# Mutating a minibinder against an Actinomycetota septum formation protein

An arginine stood out on one helix of the target, a septum formation protein from Actinomycetota. Its positive side chain met both acidic groups and backbone from the starting design, a 76-residue minibinder. All structures and outcomes here were computed, and no experiment checked whether a change strengthened or weakened binding.

Target sequence: MRRTEMRAKAALAGAAMLLAGCSLTGPSTAAVGECVDLQLDATIVAELEGFDCSKEHDAEIYFKGDVTTGGDYDAAAIEREAADLCLVSFEDFVGVEYASSVLDVYYMFPQQDSWATGDRSVICAAYVLDAATGGVTRISGSLEGSAR

Starting binder: QDIDSLKAFKNDDGRVVVKVIEEDDEIYIFAEALTEKEFEELIKIIKELFPDYEIEIKAISKNGLISIKISLRKKQ

Predicted complex (target, then binder):
């Protein structure tokens, strides 16, 4: 379904306006340099399909790596490290510091069941932020080196 | 200058985590994965730096972490 500010769920409706990230139920085959459409109203996503960035898209995958958090699933700690990995890798991809960029990050980290099978993967995607709404502006082409 | 100070805000791990976008007569501030303490610190700093602005805060809490969008508009 499309994102709208008109969603009835009051307390949780803000999720559609704030893009932080999501947890994945399994490893994704989408690769760095591929583009994706984001599931903007979901916090848990089962599949992330990567495609050629020449097609119109929500975001571009620019980093994949593993969290170093060990032990039992600690959602806050894992999400925090995932966000950090995406922030530290952002400037090298875009060409401008995060704080000044009109681009934002969408970070993806393992869901609890995936963690239990050994998944530690983090996927970082960059998108054009619509600052007034907190949403995504769809584009064609790569964001790499765009200095936006 | 006040914008630059805000962009330099660091969380408790020493990471710059704030995005600031100026559009028209508004300032938009985004931050993700903040602890409650970090959120309170950020709000305090915004109020100190921008005393003549109206502040609208939209926030969600997930797993004990807070994501925010703040809109600043100059008071008439």
């Amino acid at each position: 379904m499309r994102r709208t500010e008109m969603r009835a769920k009051a307390a949780l409706a803000g999720a559609a306006m704030l893009l932080a990230g999501c947890s994945l139920t399994g490893p994704s085959t989408a690769a760095v340099g591929e583009c994706v459409d984001l599931q903007l109203d979901a916090t848990i996503v089962a599949e992330l399909e990567g495609f050629d960035c020449s097609k119109e898209h929500d975001a571009e995958i620019y980093f994949k790596g593993d969290v170093t958090t060990g032990g039992d699933y600690d959602a806050a700690a894992i999400e925090r490290e995932a966000a950090d990995l995406c922030l530290v890798s952002f400037e090298d991809f875009v060409g401008v510091e995060y704080a000044s960029s009109v681009l934002d990050v969408y970070y993806m980290f393992p869901q609890q069941d995936s963690w239990a099978t050994g998944d530690r993967s983090v996927i970082c995607a960059a998108y054009v932020l619509d600052a007034a709404t907190g949403g995504v502006t769809r584009i064609s082409g790569s964001l790499e080196g765009s200095a936006r | 200058q006040d914008i630059d100070s805000l962009k330099a805000f660091k969380n408790d791990d020493g990471r710059v985590v704030v995005k600031v976008i100026e559009e028209d007569d508004e300032i938009y501030i985004f931050a993700e994965a903040l602890t409650e303490k970090e959120f309170e610190e950020l709000i305090k700093i915004i109020k100190e730096l921008f005393p003549d602005y109206e502040i609208e805060i939209k926030a969600i809490s997930k797993n004990g972490l807070i994501s925010i969008k703040i809109s600043l508009r100059k008071k008439q």

That arginine, Arg80, formed salt bridges with binder Asp13 and Glu38. Its helix also carried Glu79, Asp84, Leu87 and Val88. Elsewhere, binder Lys19 and Val20 hydrogen-bonded to the target backbone between Tyr98 and Leu103, and binder Ile21, Tyr28 and Phe30 covered a nonpolar patch around target Leu129 and Ala131. Each variant was compared with the parent sequence, meaning the best design up to that point.

## Asn11 to Gln

Mutating binder Asn11 to Gln gave a variant that ranked worse. The loop asparagine had only grazed target Arg80, and glutamine held no lasting contact, although binder Lys69 gained one with target Met17. The longer amide may have fitted poorly, but such faint contacts explain little.

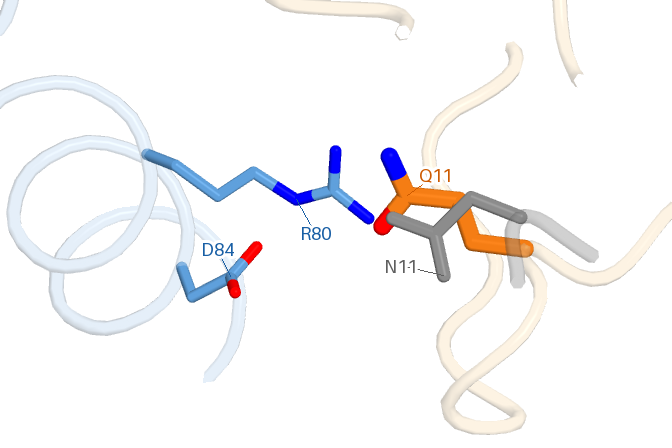
Asn11 to Gln is shown near target Arg80 and Asp84, with the old side chain gray, the new one orange and target residues blue. In every panel, a dashed line is a polar contact in that particular model; some don't hold up in repeat predictions, and the text doesn't count them.

## Leu65 to Lys

The variant with Lys in place of Leu65 underperformed badly in silico. From the binder's fourth strand, leucine had rested against target Ala76 and Glu79. Lysine formed a salt bridge with Glu79 and a hydrogen bond to target Tyr107, but the binder shifted. Despite other new contacts, binder Asp13 lost target Arg80, Arg15 lost Val88, and Phe30 lost Gly134. An attractive local charge pair apparently could not repay the disturbance.

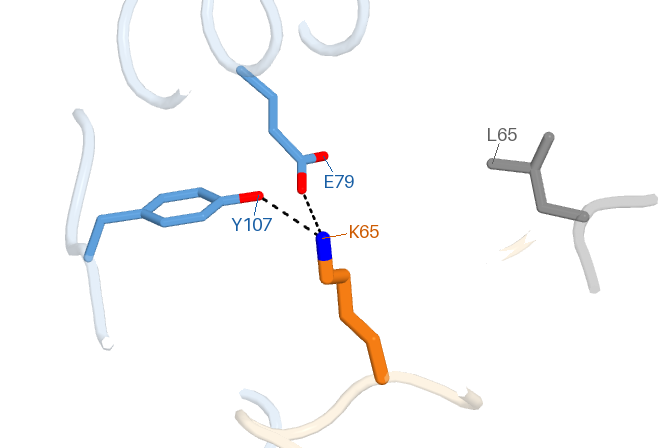
Leu65 to Lys is shown with target Glu79 and Tyr107, the old binder overlaid on the new pose.

## Leu65 to Asn

Changing Leu65 to Asn was predicted to be harmful. Asparagine found no steady partner, the binder again moved, and the same contacts with target Arg80, Val88 and Gly134 disappeared. Since both polar replacements displaced the binder, leucine's nonpolar bulk probably helped seat it on the helix.

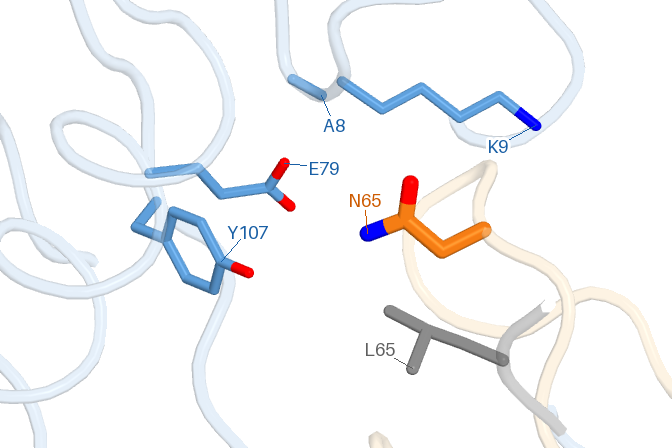
Leu65 to Asn is shown near target Ala8, Lys9, Glu79 and Tyr107, the old binder overlaid on the new pose.

## Val16 to Tyr, Lys62 to His and Ser67 to Leu

Together, Val16 to Tyr, Lys62 to His and Ser67 to Leu ranked far worse. The original residues had all lain lightly on the target: Val16 near Leu87 and Ala99, Lys62 near Gly21, Thr43 and Glu79, and Ser67 near Leu18 and Ala20. The variant could not be placed reliably. Added bulk may have crowded the interface, but no single mutation could be blamed.

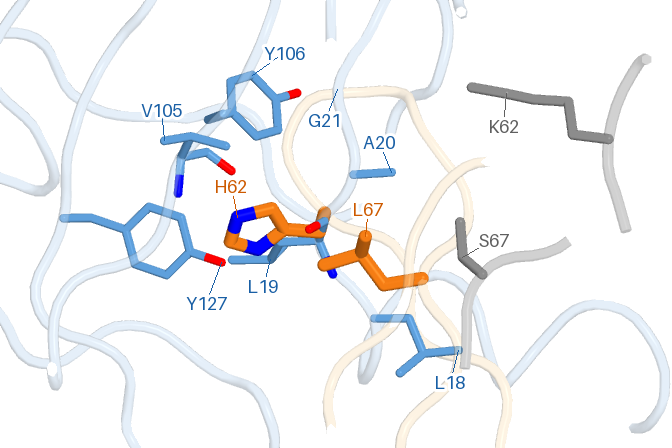
Lys62 to His and Ser67 to Leu are shown in the earlier design's pose, near target Leu18 to Gly21, Val105 and Tyr106.

## Arg15 to Tyr, Lys19 to Tyr and Lys62 to His

The predicted effect of combining Arg15 to Tyr, Lys19 to Tyr and Lys62 to His was strongly negative. Binder Arg15 had paired with target Asp84 and leaned on Leu87 and Val88. Binder Lys19 had hydrogen-bonded to the backbone of target Tyr98, Ser101 and Leu103. A flexible lysine can donate to several carbonyls at once, which a rigid tyrosine cannot readily copy. That is a plausible cause, but no trustworthy pose emerged and the mutations were not tested separately.

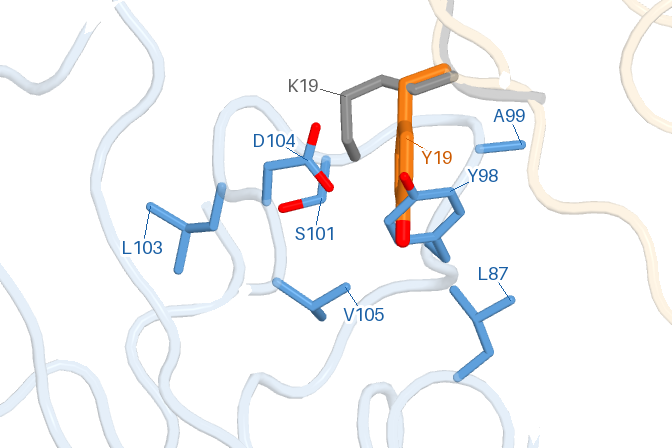
Lys19 to Tyr is shown in the earlier design's pose, among target Tyr98, Ser101, Leu103 and Asp104.

## Lys7 to Ser, Glu23 to Asp and Lys58 to Ala

A variant carrying Lys7 to Ser, Glu23 to Asp and Lys58 to Ala fell far below the parent sequence in silico. Each mutation shortened a side chain. Position 7, on the binder's first helix, lost its hydrogen bond to target Ser100 and only brushed Ala99. Position 23 lost its faint contact with target Ala131 and Ala132, and position 58 let go of Met17. The backbone hydrogen bond from binder Val20 to target Ala99 also vanished. These losses probably outweighed the gains near target Glu79 and Arg80, though their shares are unknown.

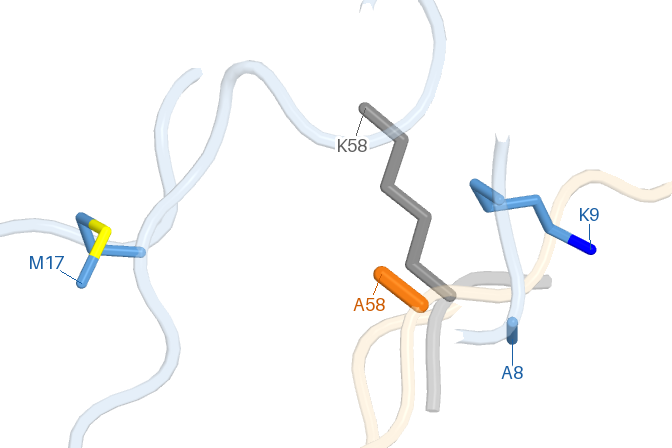
Lys58 to Ala is shown near target Ala8, Lys9 and Met17.

## Phe30 to Trp

Replacing Phe30 with Trp had a negative predicted effect. On the binder's second strand, tryptophan kept phenylalanine's contacts with target Leu129, Ala131 and Gly134 and added Leu18, while binder Ile21 lost Leu129. The larger ring may have crowded the patch, although the contacts alone do not settle this. All the mutations so far were discarded.

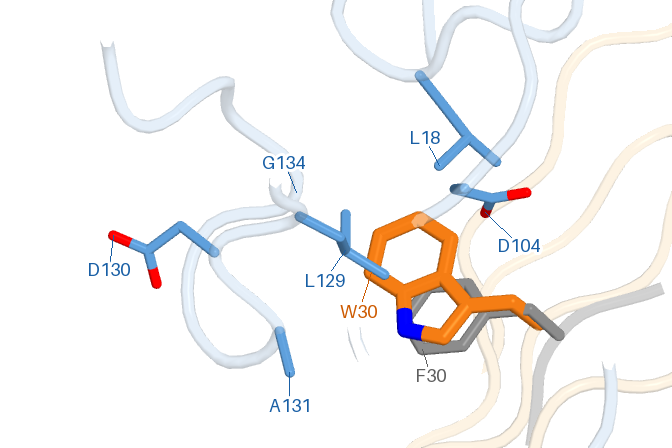
Phe30 to Trp is shown with target Leu18, Leu129, Ala131 and Gly134.

## Lys62 to Arg

Mutating Lys62 to Arg produced a variant that outperformed the parent sequence in silico and replaced it. Lysine, on the third strand, had hardly engaged the target. Arginine's broad guanidinium group hydrogen-bonded to the backbone of target Gly21 and formed a salt bridge with Glu79. Binder Asn63 also gained a hydrogen bond to Glu79, and Leu65 met target Arg80. Turning loose contact into steady contact probably helped, even though binder Glu32 now lay close to the like charge of target Asp104.

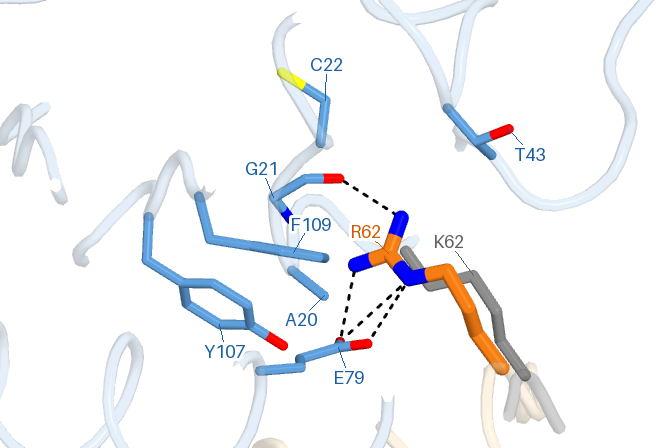
Lys62 to Arg is shown with target Gly21, Thr43, Glu79 and Phe109.

## Glu32 to His

Glu32 to His was predicted to be helpful, and it was carried forward. Glutamate in this binder loop had placed a negative charge beside target Asp104. Histidine hydrogen-bonded to that aspartate and rested against target Ala20. The likely benefit was the exchange of a repulsion for a complementary polar contact.

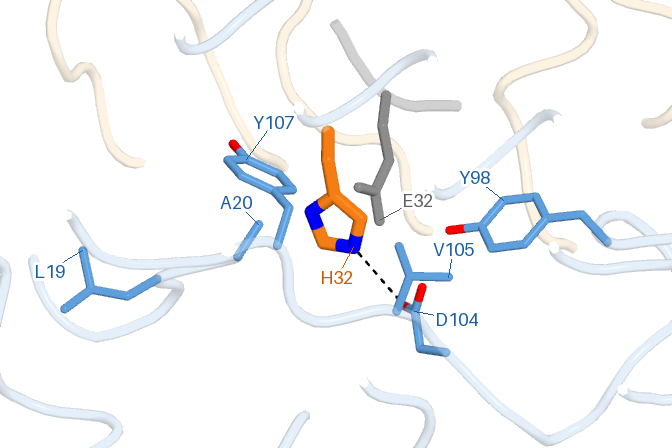
Glu32 to His is shown with target Ala20, Asp104 and Tyr107.

## Glu54 to Trp

With Trp replacing Glu54, the ranking was essentially unchanged, and the mutation was not kept. Neither residue made lasting contact from this point on the third strand, so a large change in chemistry apparently went unfelt at the interface.

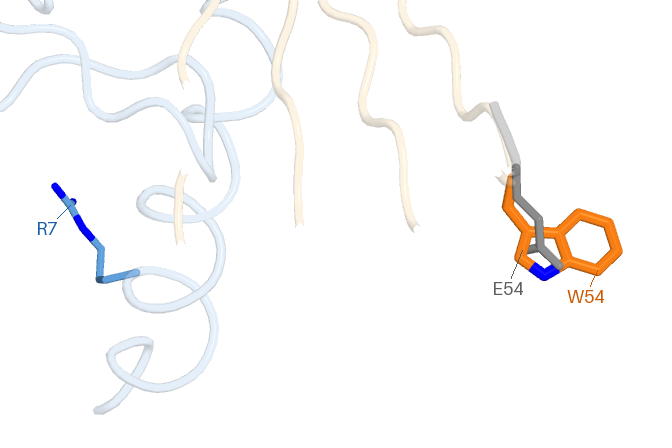
Glu54 to Trp is shown near target Arg7.

## Arg62 to Gln

Arg62 to Gln was predicted to be harmless but no improvement, so arginine stayed. Glutamine preserved the hydrogen bond to the backbone of target Gly21 and replaced the Glu79 salt bridge with a hydrogen bond and packing. Binder Ala59 and Ser61 also gained backbone hydrogen bonds to target Met6 and Thr4. A positive charge therefore seemed dispensable at position 62.

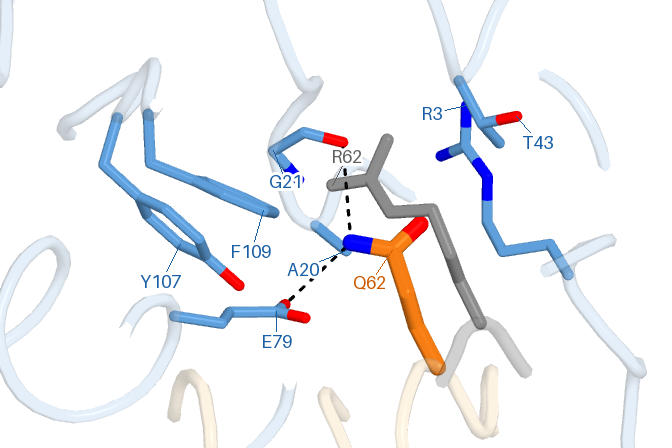
Arg62 to Gln is shown with target Gly21, Glu79 and Tyr107.

## Ile60 to Lys

The Ile60 to Lys variant ranked about level with the parent sequence and was set aside. Both side chains lay against target Leu18 and Leu19. Lysine's hydrocarbon stem presumably stood in for isoleucine.

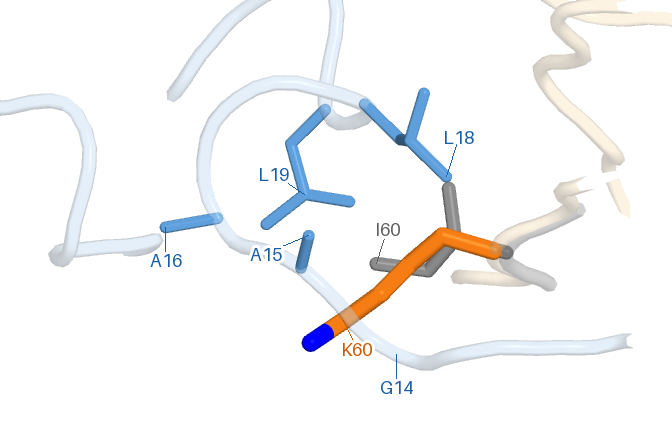
Ile60 to Lys is shown with target Ala15, Leu18 and Leu19.

## Arg15 to Val, Val16 to Lys and Phe30 to Ile

The combination of Arg15 to Val, Val16 to Lys and Phe30 to Ile ranked better and became the parent sequence. Val15 gave up the salt bridge with target Asp84 but packed against it, Leu87 and Val88, the last two being natural partners for a nonpolar side chain. Position 16, formerly just brushing target Ala99, gained a salt bridge with Glu97. Ile30 retained only target Leu129.

Binder Asn11 also settled against target Arg80 and hydrogen-bonded to Asp84, while binder Asp13 came close to that same negative charge. The loop may have fitted better overall, but the gain could not be assigned to any one mutation.

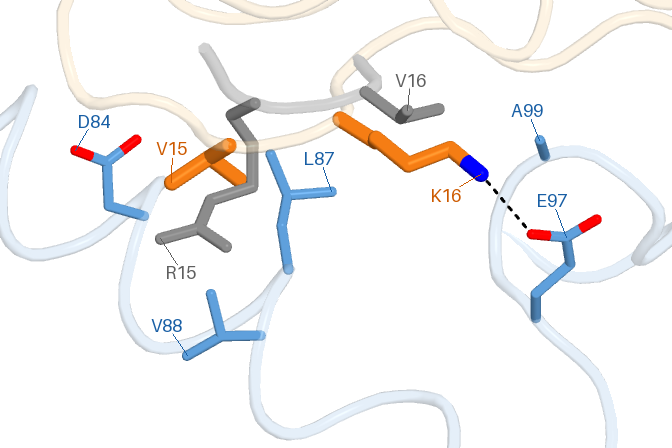
Arg15 to Val and Val16 to Lys are shown with target Asp84, Leu87, Val88 and Glu97.

## Arg62 to Tyr

The predicted effect of Arg62 to Tyr was neutral, and arginine was retained. Tyrosine lost the polar links to target Gly21 and Glu79 but packed against Thr43 and Phe109. This region apparently accepted either polar bonding or aromatic packing, provided that the side chain made steady contact.

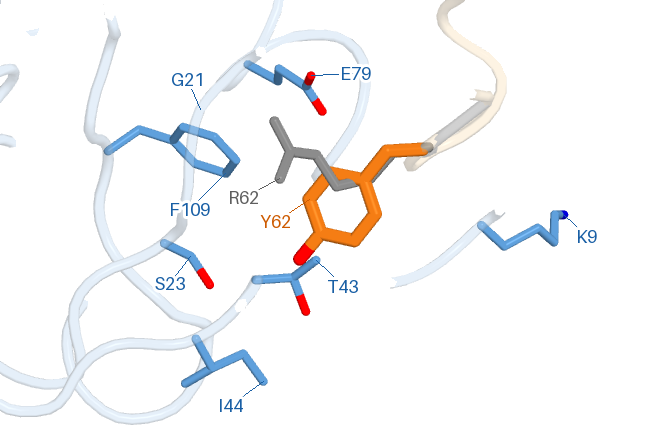
Arg62 to Tyr is shown with target Gly21, Thr43, Glu79 and Phe109.

## Asp13 to Ile

Mutating Asp13 to Ile was predicted to be very harmful, and the variant was dropped. Aspartate had formed a salt bridge with target Arg80 while lying against Asp84. Isoleucine kept neither contact. Removing the like-charge pairing did not compensate, which suggests that the salt bridge mattered much more.

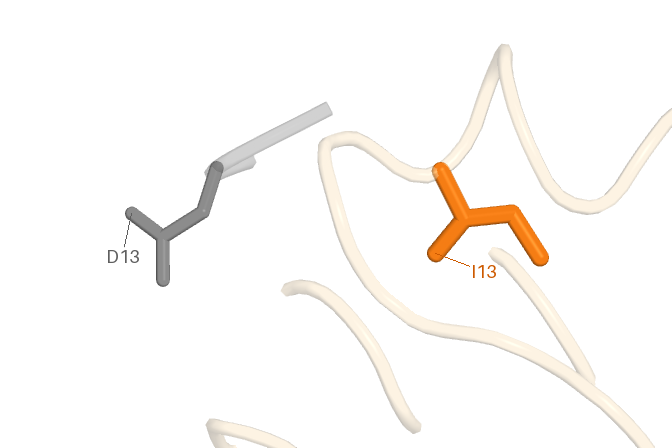
Asp13 to Ile is shown with the old binder overlaid on the new pose and no target residue near enough to draw.

## Ala59 to Lys

The Ala59 to Lys variant underperformed in silico and was not kept. Alanine, on the third strand, had no steady target partner, and lysine merely skimmed target Leu18. The contacts do not account for the decline.

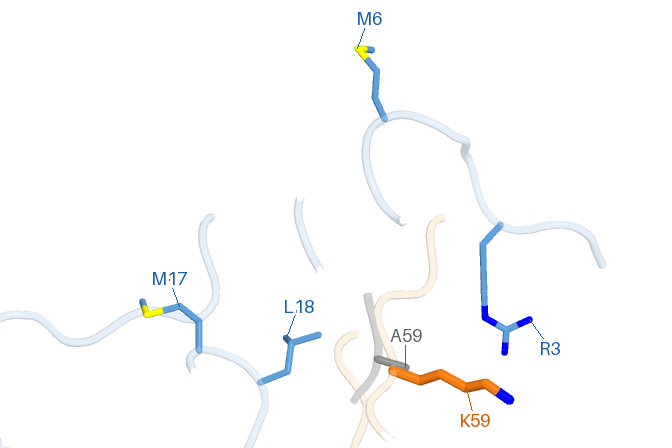
Ala59 to Lys is shown near target Arg3, Met6, Met17 and Leu18.

## The resulting design

The best design carried Arg15 to Val, Val16 to Lys, Phe30 to Ile, Glu32 to His and Lys62 to Arg. It ranked far better than the start, and its interface was predicted with confidence.

Final binder: QDIDSLKAFKNDDGVKVVKVIEEDDEIYIIAHALTEKEFEELIKIIKELFPDYEIEIKAISRNGLISIKISLRKKQ

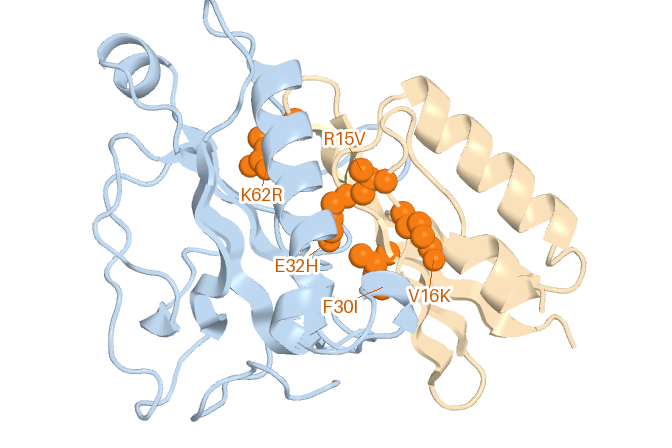
The final complex is shown with the target pale blue, the binder pale orange and the side chains that differ from the start as orange spheres.

## What the predictions favor

On the target's helix, the predictions favored an acidic residue at binder position 13 for Arg80, accompanied by Glu38 and the short amide of Asn11. They also favored nonpolar Leu65 against Glu79 and Arg80. Position 62 did comparably well with Arg, Gln or Tyr, each engaging the region around target Gly21, Thr43 and Glu79 in its own way. Opposite target Asp104, position 32 did better with a hydrogen-bonding histidine than with an acid.

Binder Val15 on target Leu87 and Val88, Lys16 beside Glu97, and Ile30 on Leu129 were favored as a set. Binder Lys7, Lys19 and Val20 held the target stretch from Tyr98 to Asp104, and Ile21 and Tyr28 covered Ala131, though none was tested alone.

The predictions argued against isoleucine at binder position 13, polar replacements at 65, glutamine at 11, tryptophan at 30 and lysine at 59. A new salt bridge or larger ring was worth little when the surrounding interface suffered for it.